A binder for the bacterial UPF0033 domain-containing protein faced a mixed chemical problem. At this site, nonpolar side chains from a loop and neighbouring helices lay beside lysine, arginine and aspartate, so covering the greasy surface meant also accommodating charges that are costly to remove from water.

Target sequence: MASVKSDQVLDCKGDVCPMPILKTKRAMDSLTSGQVLEMVSTDPGSANDLLSWCERTGNAIVGKEESGGVFTYYVKKK

Starting minibinder: SLEEIARAQKRLFDLFDEMDEFVEKVVKNPKLSKRIKREGLAMVRNFKAMYREEDAGAEEGSKAAVARFVFRHAARAFRQFKRLVKRALARANQ

In silico complex, binder last:
């Protein structure tokens, strides 16, 4: 289970909808095309929310990890 | 189209108004906890911020999609919050 390399880490542990997505959008504004954001969340609904956001914006989930109720998503900026 | 954008935005703003009205009643209700009141205020504030930031960054062709995206997620969160309030009030009236 190899980790995807990331350019920036965003800690959203403890956040609830819509904060993981809003913080992801804000973090993406500081990235350039092809860079990868590593977003960490404890909200089990964040996977579906993030997928929906990525489908709308053209960004891509390129990796997912889960351990002990902590979800990690690797999001590549288009 | 501009009509499509206007319709989607109106639906969203109408939802925000409904959320504001409901949360105002929640905040003024002495039977509800500070935590629930803070949750309601945060919900409204955060979805409005999401819309403003996504809309400001969106090309004109994407603005309707932004409004629809925010509407769908805000409507779901608002339904969940209303259920939370209903349960809290039922408990307070026992």
């Amino acid at each position: 289970m190899a980790s995807v390399k990331s350019d920036q880490v965003l800690d959203c542990k403890g956040d609830v909808c819509p904060m993981p997505i809003l913080k992801t959008k804000r973090a993406m504004d500081s990235l350039t095309s092809g860079q990868v954001l590593e977003m960490v969340s404890t909200d089990p609904g964040s996977a579906n929310d993030l997928l929906s956001w990525c489908e709308r914006t053209g960004n891509a989930i390129v990796g997912k990890e889960e351990s002990g109720g902590v979800f990690t998503y690797y999001v590549k900026k288009k | 189209s501009l009509e499509e954008i206007a319709r989607a935005q109106k639906r969203l703003f109408d939802l925000f108004d409904e959320m504001d009205e409901f949360v105002e009643k929640v905040v003024k209700n002495p039977k509800l906890s500070k935590r629930i009141k803070r949750e309601g205020l945060a919900m409204v504030r955060n979805f409005k911020a999401m819309y403003r930031e996504e809309d400001a960054g969106a090309e004109e062709g994407s603005k309707a999609a932004v409004a629809r995206f925010v509407f769908r997620h805000a409507a779901r969160a608002f339904r969940q919050f209303k259920r939370l309030v209903k349960r809290a009030l039922a408990r307070a009236n026992q």

Nothing here was measured: the structures were predicted, and every judgement about binding was inferred from them.

The binder presented its second helix (Asn46, Phe47, Met50, Glu53, Glu54) and its third (Phe69, Arg72, His73, Arg76) to the target. Each mutant was compared with the reference, meaning the best design up to that point.

The mutation p.Glu54Leu was predicted to impair binding severely. Binder Glu54 had made a hydrogen bond to target Trp53 and a salt bridge to target Arg56. Leucine could supply neither, which may explain why the mutant could not be placed reliably on the target.

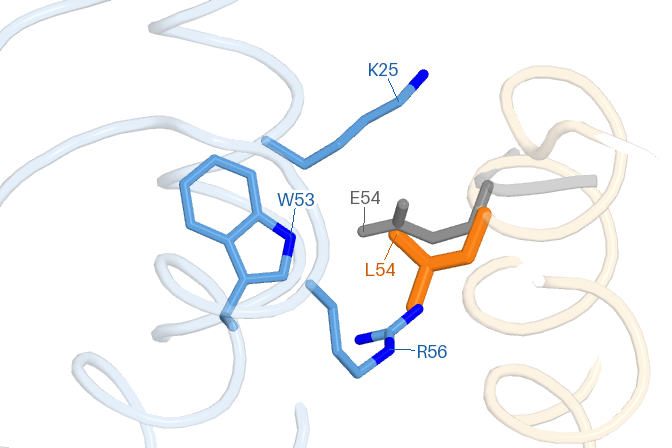
The site of p.Glu54Leu, with the old side chain in gray, the new one in orange, and target Lys25, Trp53 and Arg56 in blue. Each close-up shows one of several predicted models, with close polar atoms joined by dashes; the text counts only contacts that most of the models share.

With p.Met50Leu, the modelled interface improved, and this mutant became the reference. Methionine had touched target Pro18, Ile21 and Leu22, whereas leucine rested on Leu22 alone. A shorter, less flexible side chain perhaps suited this nonpolar patch better despite reaching less of it.

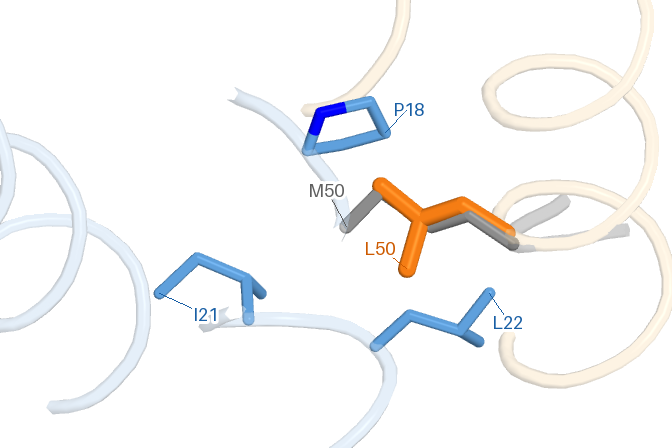
Binder p.Met50Leu beside target Pro18, Ile21 and Leu22.

On the third helix, p.Ala65Asp was predicted to be harmless but no better, and was not kept. Alanine had lain against target Arg56, while aspartate only grazed it. Placing an acid near an arginine did not guarantee a salt bridge.

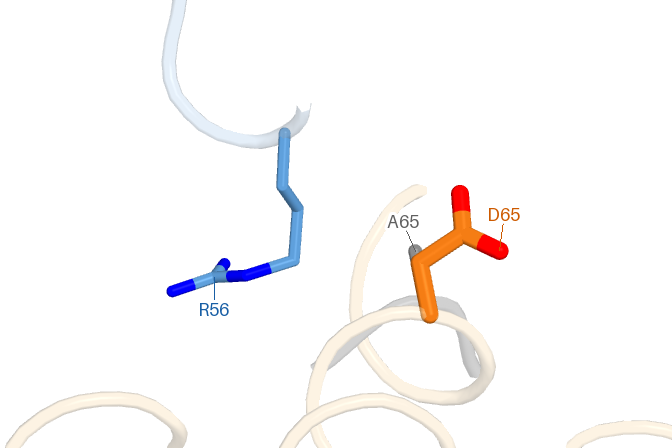
Binder p.Ala65Asp with target Arg56.

The p.Glu53Trp mutant was a far poorer predicted binder. Binder Glu53 had leaned on target Lys25 and paired with target Arg26; with tryptophan, no dependable arrangement of the complex emerged. Lost charge was a plausible cause, possibly compounded by bulk.

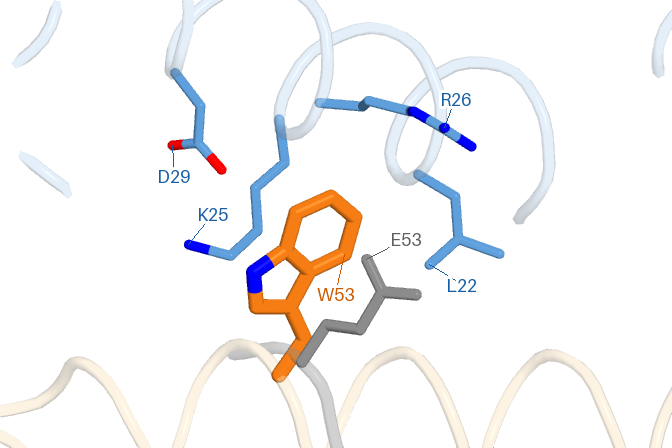
The site of p.Glu53Trp, with target Leu22, Lys25, Arg26 and Asp29.

On the second helix, p.Phe47Leu was predicted to be harmful. Phenylalanine had covered Cys17 and Pro18 in the target's loop, but leucine reached only Pro18. Elsewhere, binder Arg76 gained contact with target Cys17, and binder Phe69 lost contact with target Arg56. The broad ring probably fitted the loop better.

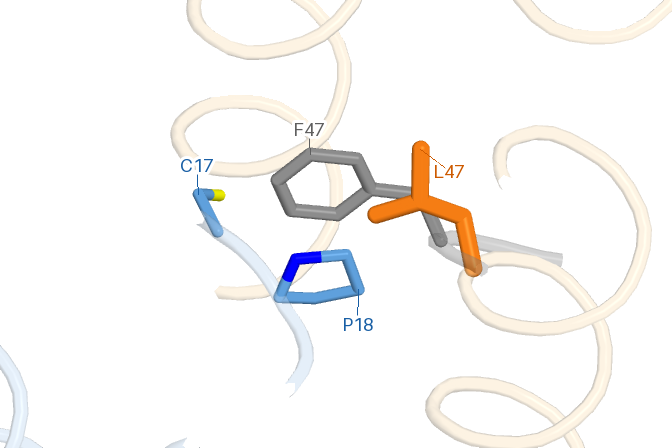
Binder p.Phe47Leu beside target Cys17 and Pro18.

The mutation p.His73Leu was predicted to improve binding greatly and joined Leu50 in the reference. Histidine had touched and hydrogen-bonded to target Asp49. Leucine gave up that bond, stayed against Asp49 and also reached target Cys17, while binder Phe69 lost contact with target Arg56. Nonpolar packing apparently outweighed a hydrogen bond, which often barely repays the cost of stripping water from its partners.

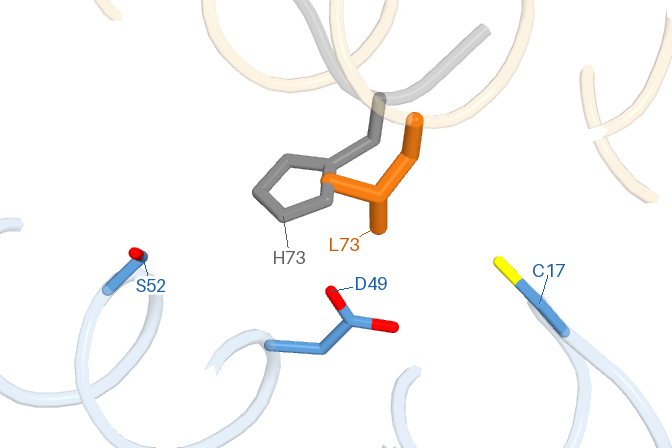
A close view of p.His73Leu with target Cys17, Asp49 and Ser52.

When p.Leu50Tyr and p.Glu54Ile were combined, the modelled interface deteriorated sharply. In the reference, binder Leu50 met target Leu22, and binder Glu54 engaged target Lys25, Trp53 and Arg56. The mutant had no trustworthy placement. Losing glutamate might have sufficed, given p.Glu54Leu, so tyrosine could not be judged separately.

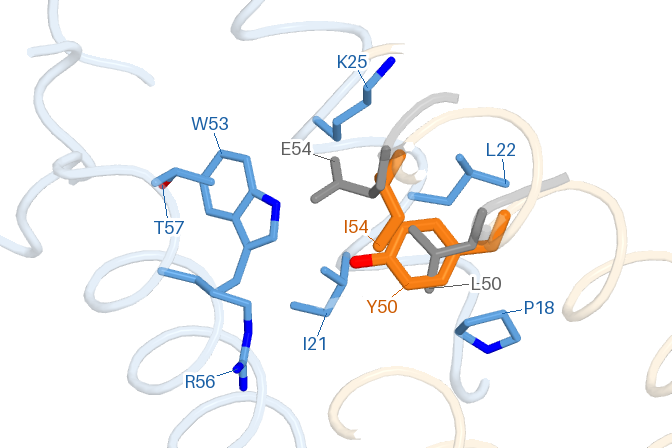
Binder p.Leu50Tyr and p.Glu54Ile with target Pro18, Ile21, Leu22, Lys25, Trp53 and Arg56.

The pair p.Ala65Trp and p.Phe69Lys was predicted to be very harmful. Alanine had sat against target Arg56, and phenylalanine against target Ile21, Ser52 and Trp53; the mutant complex was too uncertain for its contacts to be read. Crowding by tryptophan or putting a charge in place of a packed ring could each have been responsible.

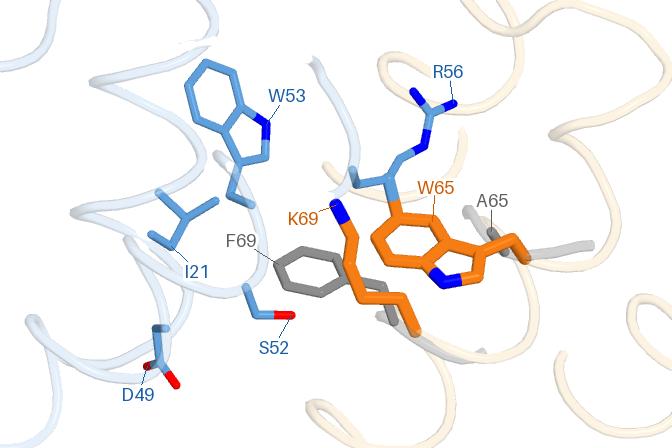
Binder p.Ala65Trp and p.Phe69Lys with target Ile21, Asp49, Ser52, Trp53 and Arg56.

Shortening two side chains with p.Leu50Val and p.Glu54Asp gave a much poorer predicted binder. Valine kept target Leu22 and added Pro18. Aspartate kept the salt bridge to target Arg56 but lost the Trp53 hydrogen bond and the Lys25 contact. This suggested that reach mattered as well as charge, although valine may have shared the blame.

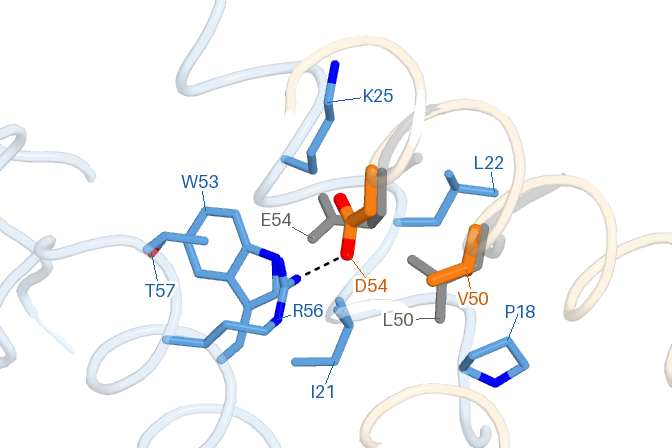
The sites of p.Leu50Val and p.Glu54Asp, with target Pro18, Leu22, Lys25, Trp53 and Arg56.

The mutation p.Glu53Leu was predicted to impair binding greatly. Leucine still lay against target Lys25, but the salt bridge to target Arg26 was gone. Packing alone seemed unable to replace the ion pair.

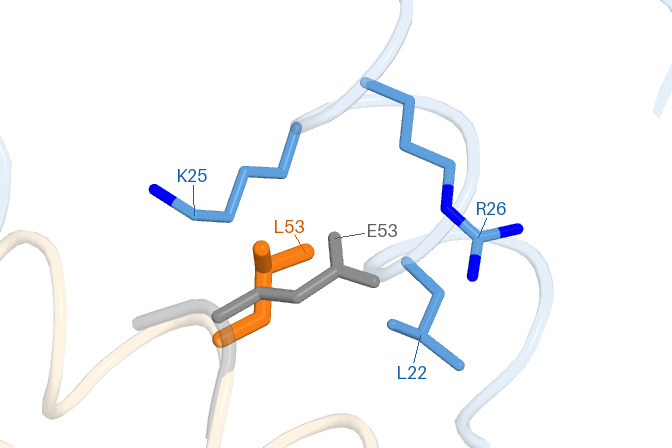
Binder p.Glu53Leu beside target Leu22, Lys25 and Arg26.

With p.Phe69Tyr and p.Leu73Tyr together, the modelled interface deteriorated. Binder Tyr69 kept target Ser52 and Trp53 but exchanged Ile21 for Arg56. Binder Tyr73 kept target Cys17 and Asp49, added Pro18 and Ile21, and hydrogen-bonded to Asp49. These richer contacts did not explain the decline, and neither mutation was tested alone.

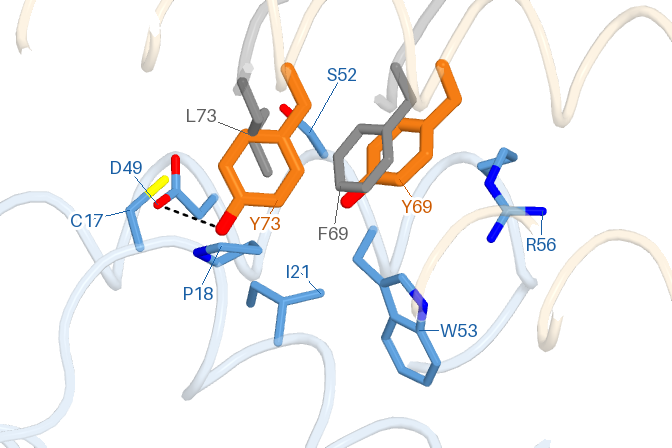
Binder p.Phe69Tyr and p.Leu73Tyr with target Cys17, Pro18, Ile21, Asp49, Ser52, Trp53 and Arg56.

Further along the third helix, p.Arg76Tyr was predicted to be harmful. Arginine had formed a salt bridge with target Asp49, whereas tyrosine found no lasting partner. A long, positively charged side chain appeared better suited to reaching that carboxylate.

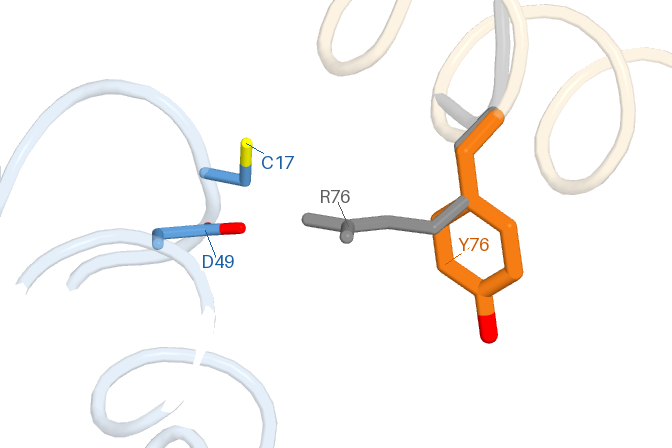
A close view of p.Arg76Tyr with target Cys17 and Asp49.

Exchanging acid for amide in p.Glu53Gln produced a far poorer predicted binder. Glutamine retained contact with target Lys25 but lost the Arg26 salt bridge, and binder Phe69 slipped off target Ile21. Because glutamine nearly matched glutamate in shape, charge was the likeliest requirement, consistent with the tryptophan and leucine mutants.

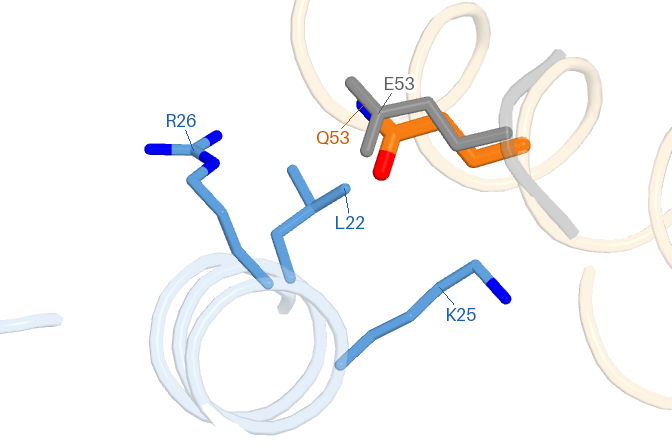
The site of p.Glu53Gln, with target Leu22, Lys25 and Arg26.

The isomeric swap p.Leu50Ile was predicted to impair binding severely. Isoleucine touched target Pro18 and Ile21 as well as Leu22, just as methionine had, so contacts alone did not account for the loss. Branching next to the backbone, shared with valine, may have suited the helix or the available space poorly.

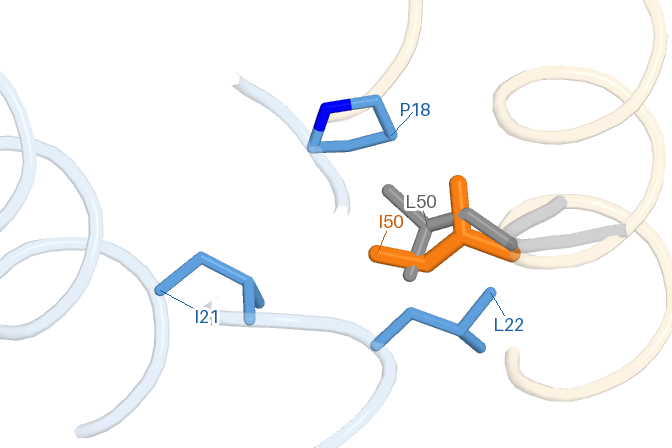
Binder p.Leu50Ile beside target Pro18, Ile21 and Leu22.

Together, p.Gly57Asp and p.Ala77Thr were predicted to be helpful, and both entered the reference. Neither original residue had made persistent contact with the target. Binder Asp57 now formed a salt bridge with target Lys25, while binder Thr77 just brushed target Cys17. The ion pair was a plausible contributor, but the two effects were not separated.

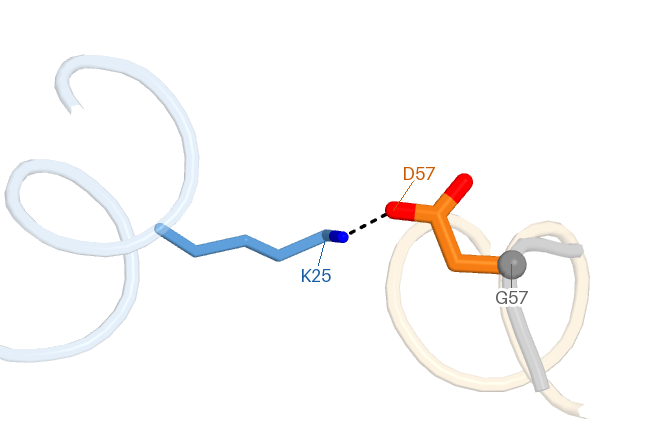
Binder p.Gly57Asp with target Lys25.

With p.Glu54Gln, the modelled interface deteriorated greatly. In this reference, glutamate formed salt bridges to target Lys25 and Arg56 and a hydrogen bond to Trp53. Glutamine hydrogen-bonded to Trp53 and Arg56 but made no ion pairs, and binder Asp57 came near the like charge of target Asp29. Neutral hydrogen bonds were apparently no substitute for the carboxylate.

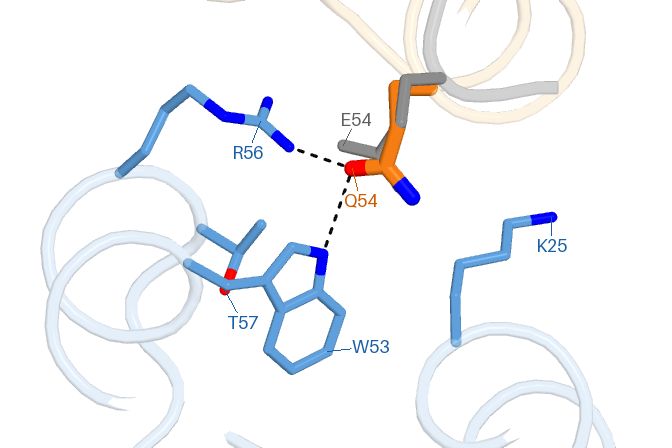
A close view of p.Glu54Gln with target Lys25, Trp53, Arg56 and Thr57.

The combination of p.Glu21Asp and p.Arg91Lys left predicted binding essentially unchanged and was not carried forward. These positions, on the binder's first and third helices, made no sustained target contact before or after, and both kept their charge.

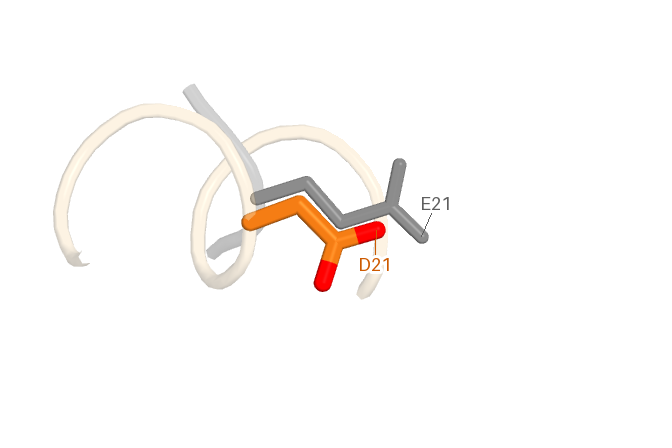
The site of p.Glu21Asp, with no target residue near enough to be drawn.

The mutation p.Leu73Lys was predicted to be very harmful. Lysine gained a salt bridge to target Asp49 and a hydrogen bond to Ser52, but abandoned Cys17. Binder Glu54 also lost its salt bridge to target Lys25, and binder Asp57 approached target Asp29. As with histidine, polar bonds here seemed worth less than leucine's nonpolar fit.

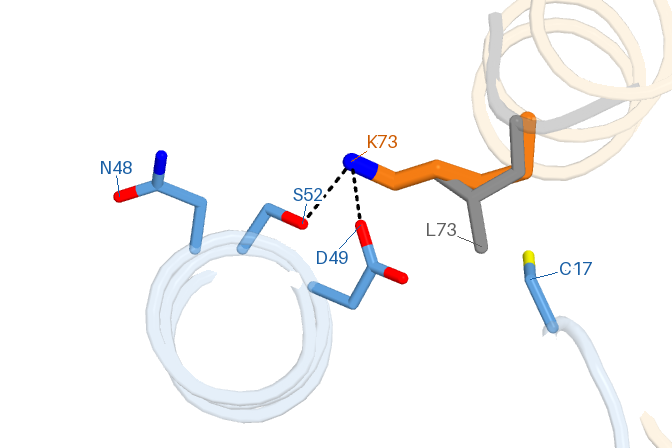
Binder p.Leu73Lys beside target Cys17, Asn48, Asp49 and Ser52.

The best design overall carried p.Met50Leu, p.Gly57Asp, p.His73Leu and p.Ala77Thr. It was a far better predicted binder than the starting design, and its interface was modelled with confidence.

Its sequence was: SLEEIARAQKRLFDLFDEMDEFVEKVVKNPKLSKRIKREGLAMVRNFKALYREEDADAEEGSKAAVARFVFRLAARTFRQFKRLVKRALARANQ

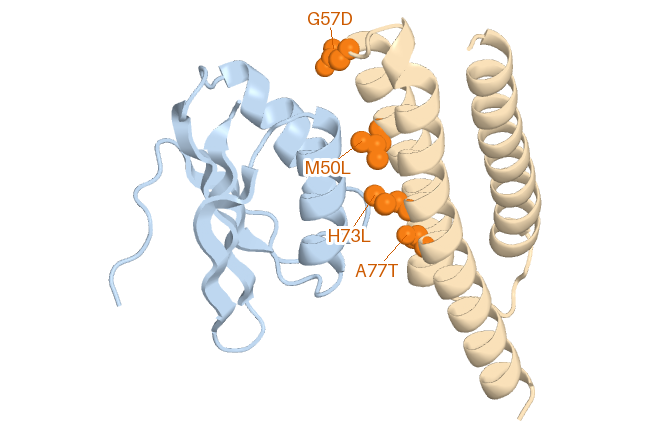
The whole final complex, with the target in pale blue, the binder in pale orange and the side chains that differ from the start as orange spheres.

The predictions favored a binder that matched this target's nonpolar surface in shape and its charges with opposite ones. Packing came from binder Phe47 on target Cys17 and Pro18, binder Leu50 on target Leu22, binder Phe69 on target Ile21, Ser52 and Trp53, and binder Leu73 on target Cys17 and Asp49. An aromatic ring was preferred at position 47 and leucine at 50 and 73; the case for phenylalanine at 69 rested only on double mutants.

For the charges, the predictions favored glutamate at binder position 53 facing target Arg26, glutamate at 54 facing target Lys25, Trp53 and Arg56, and arginine at 76 facing target Asp49. Binder Asp57, opposite target Lys25, was favored in company with Thr77. The changes to avoid were neutralizing either glutamate, putting isoleucine at 50, and trading the leucine at 73 for a polar or charged side chain, even one that made additional bonds in the model.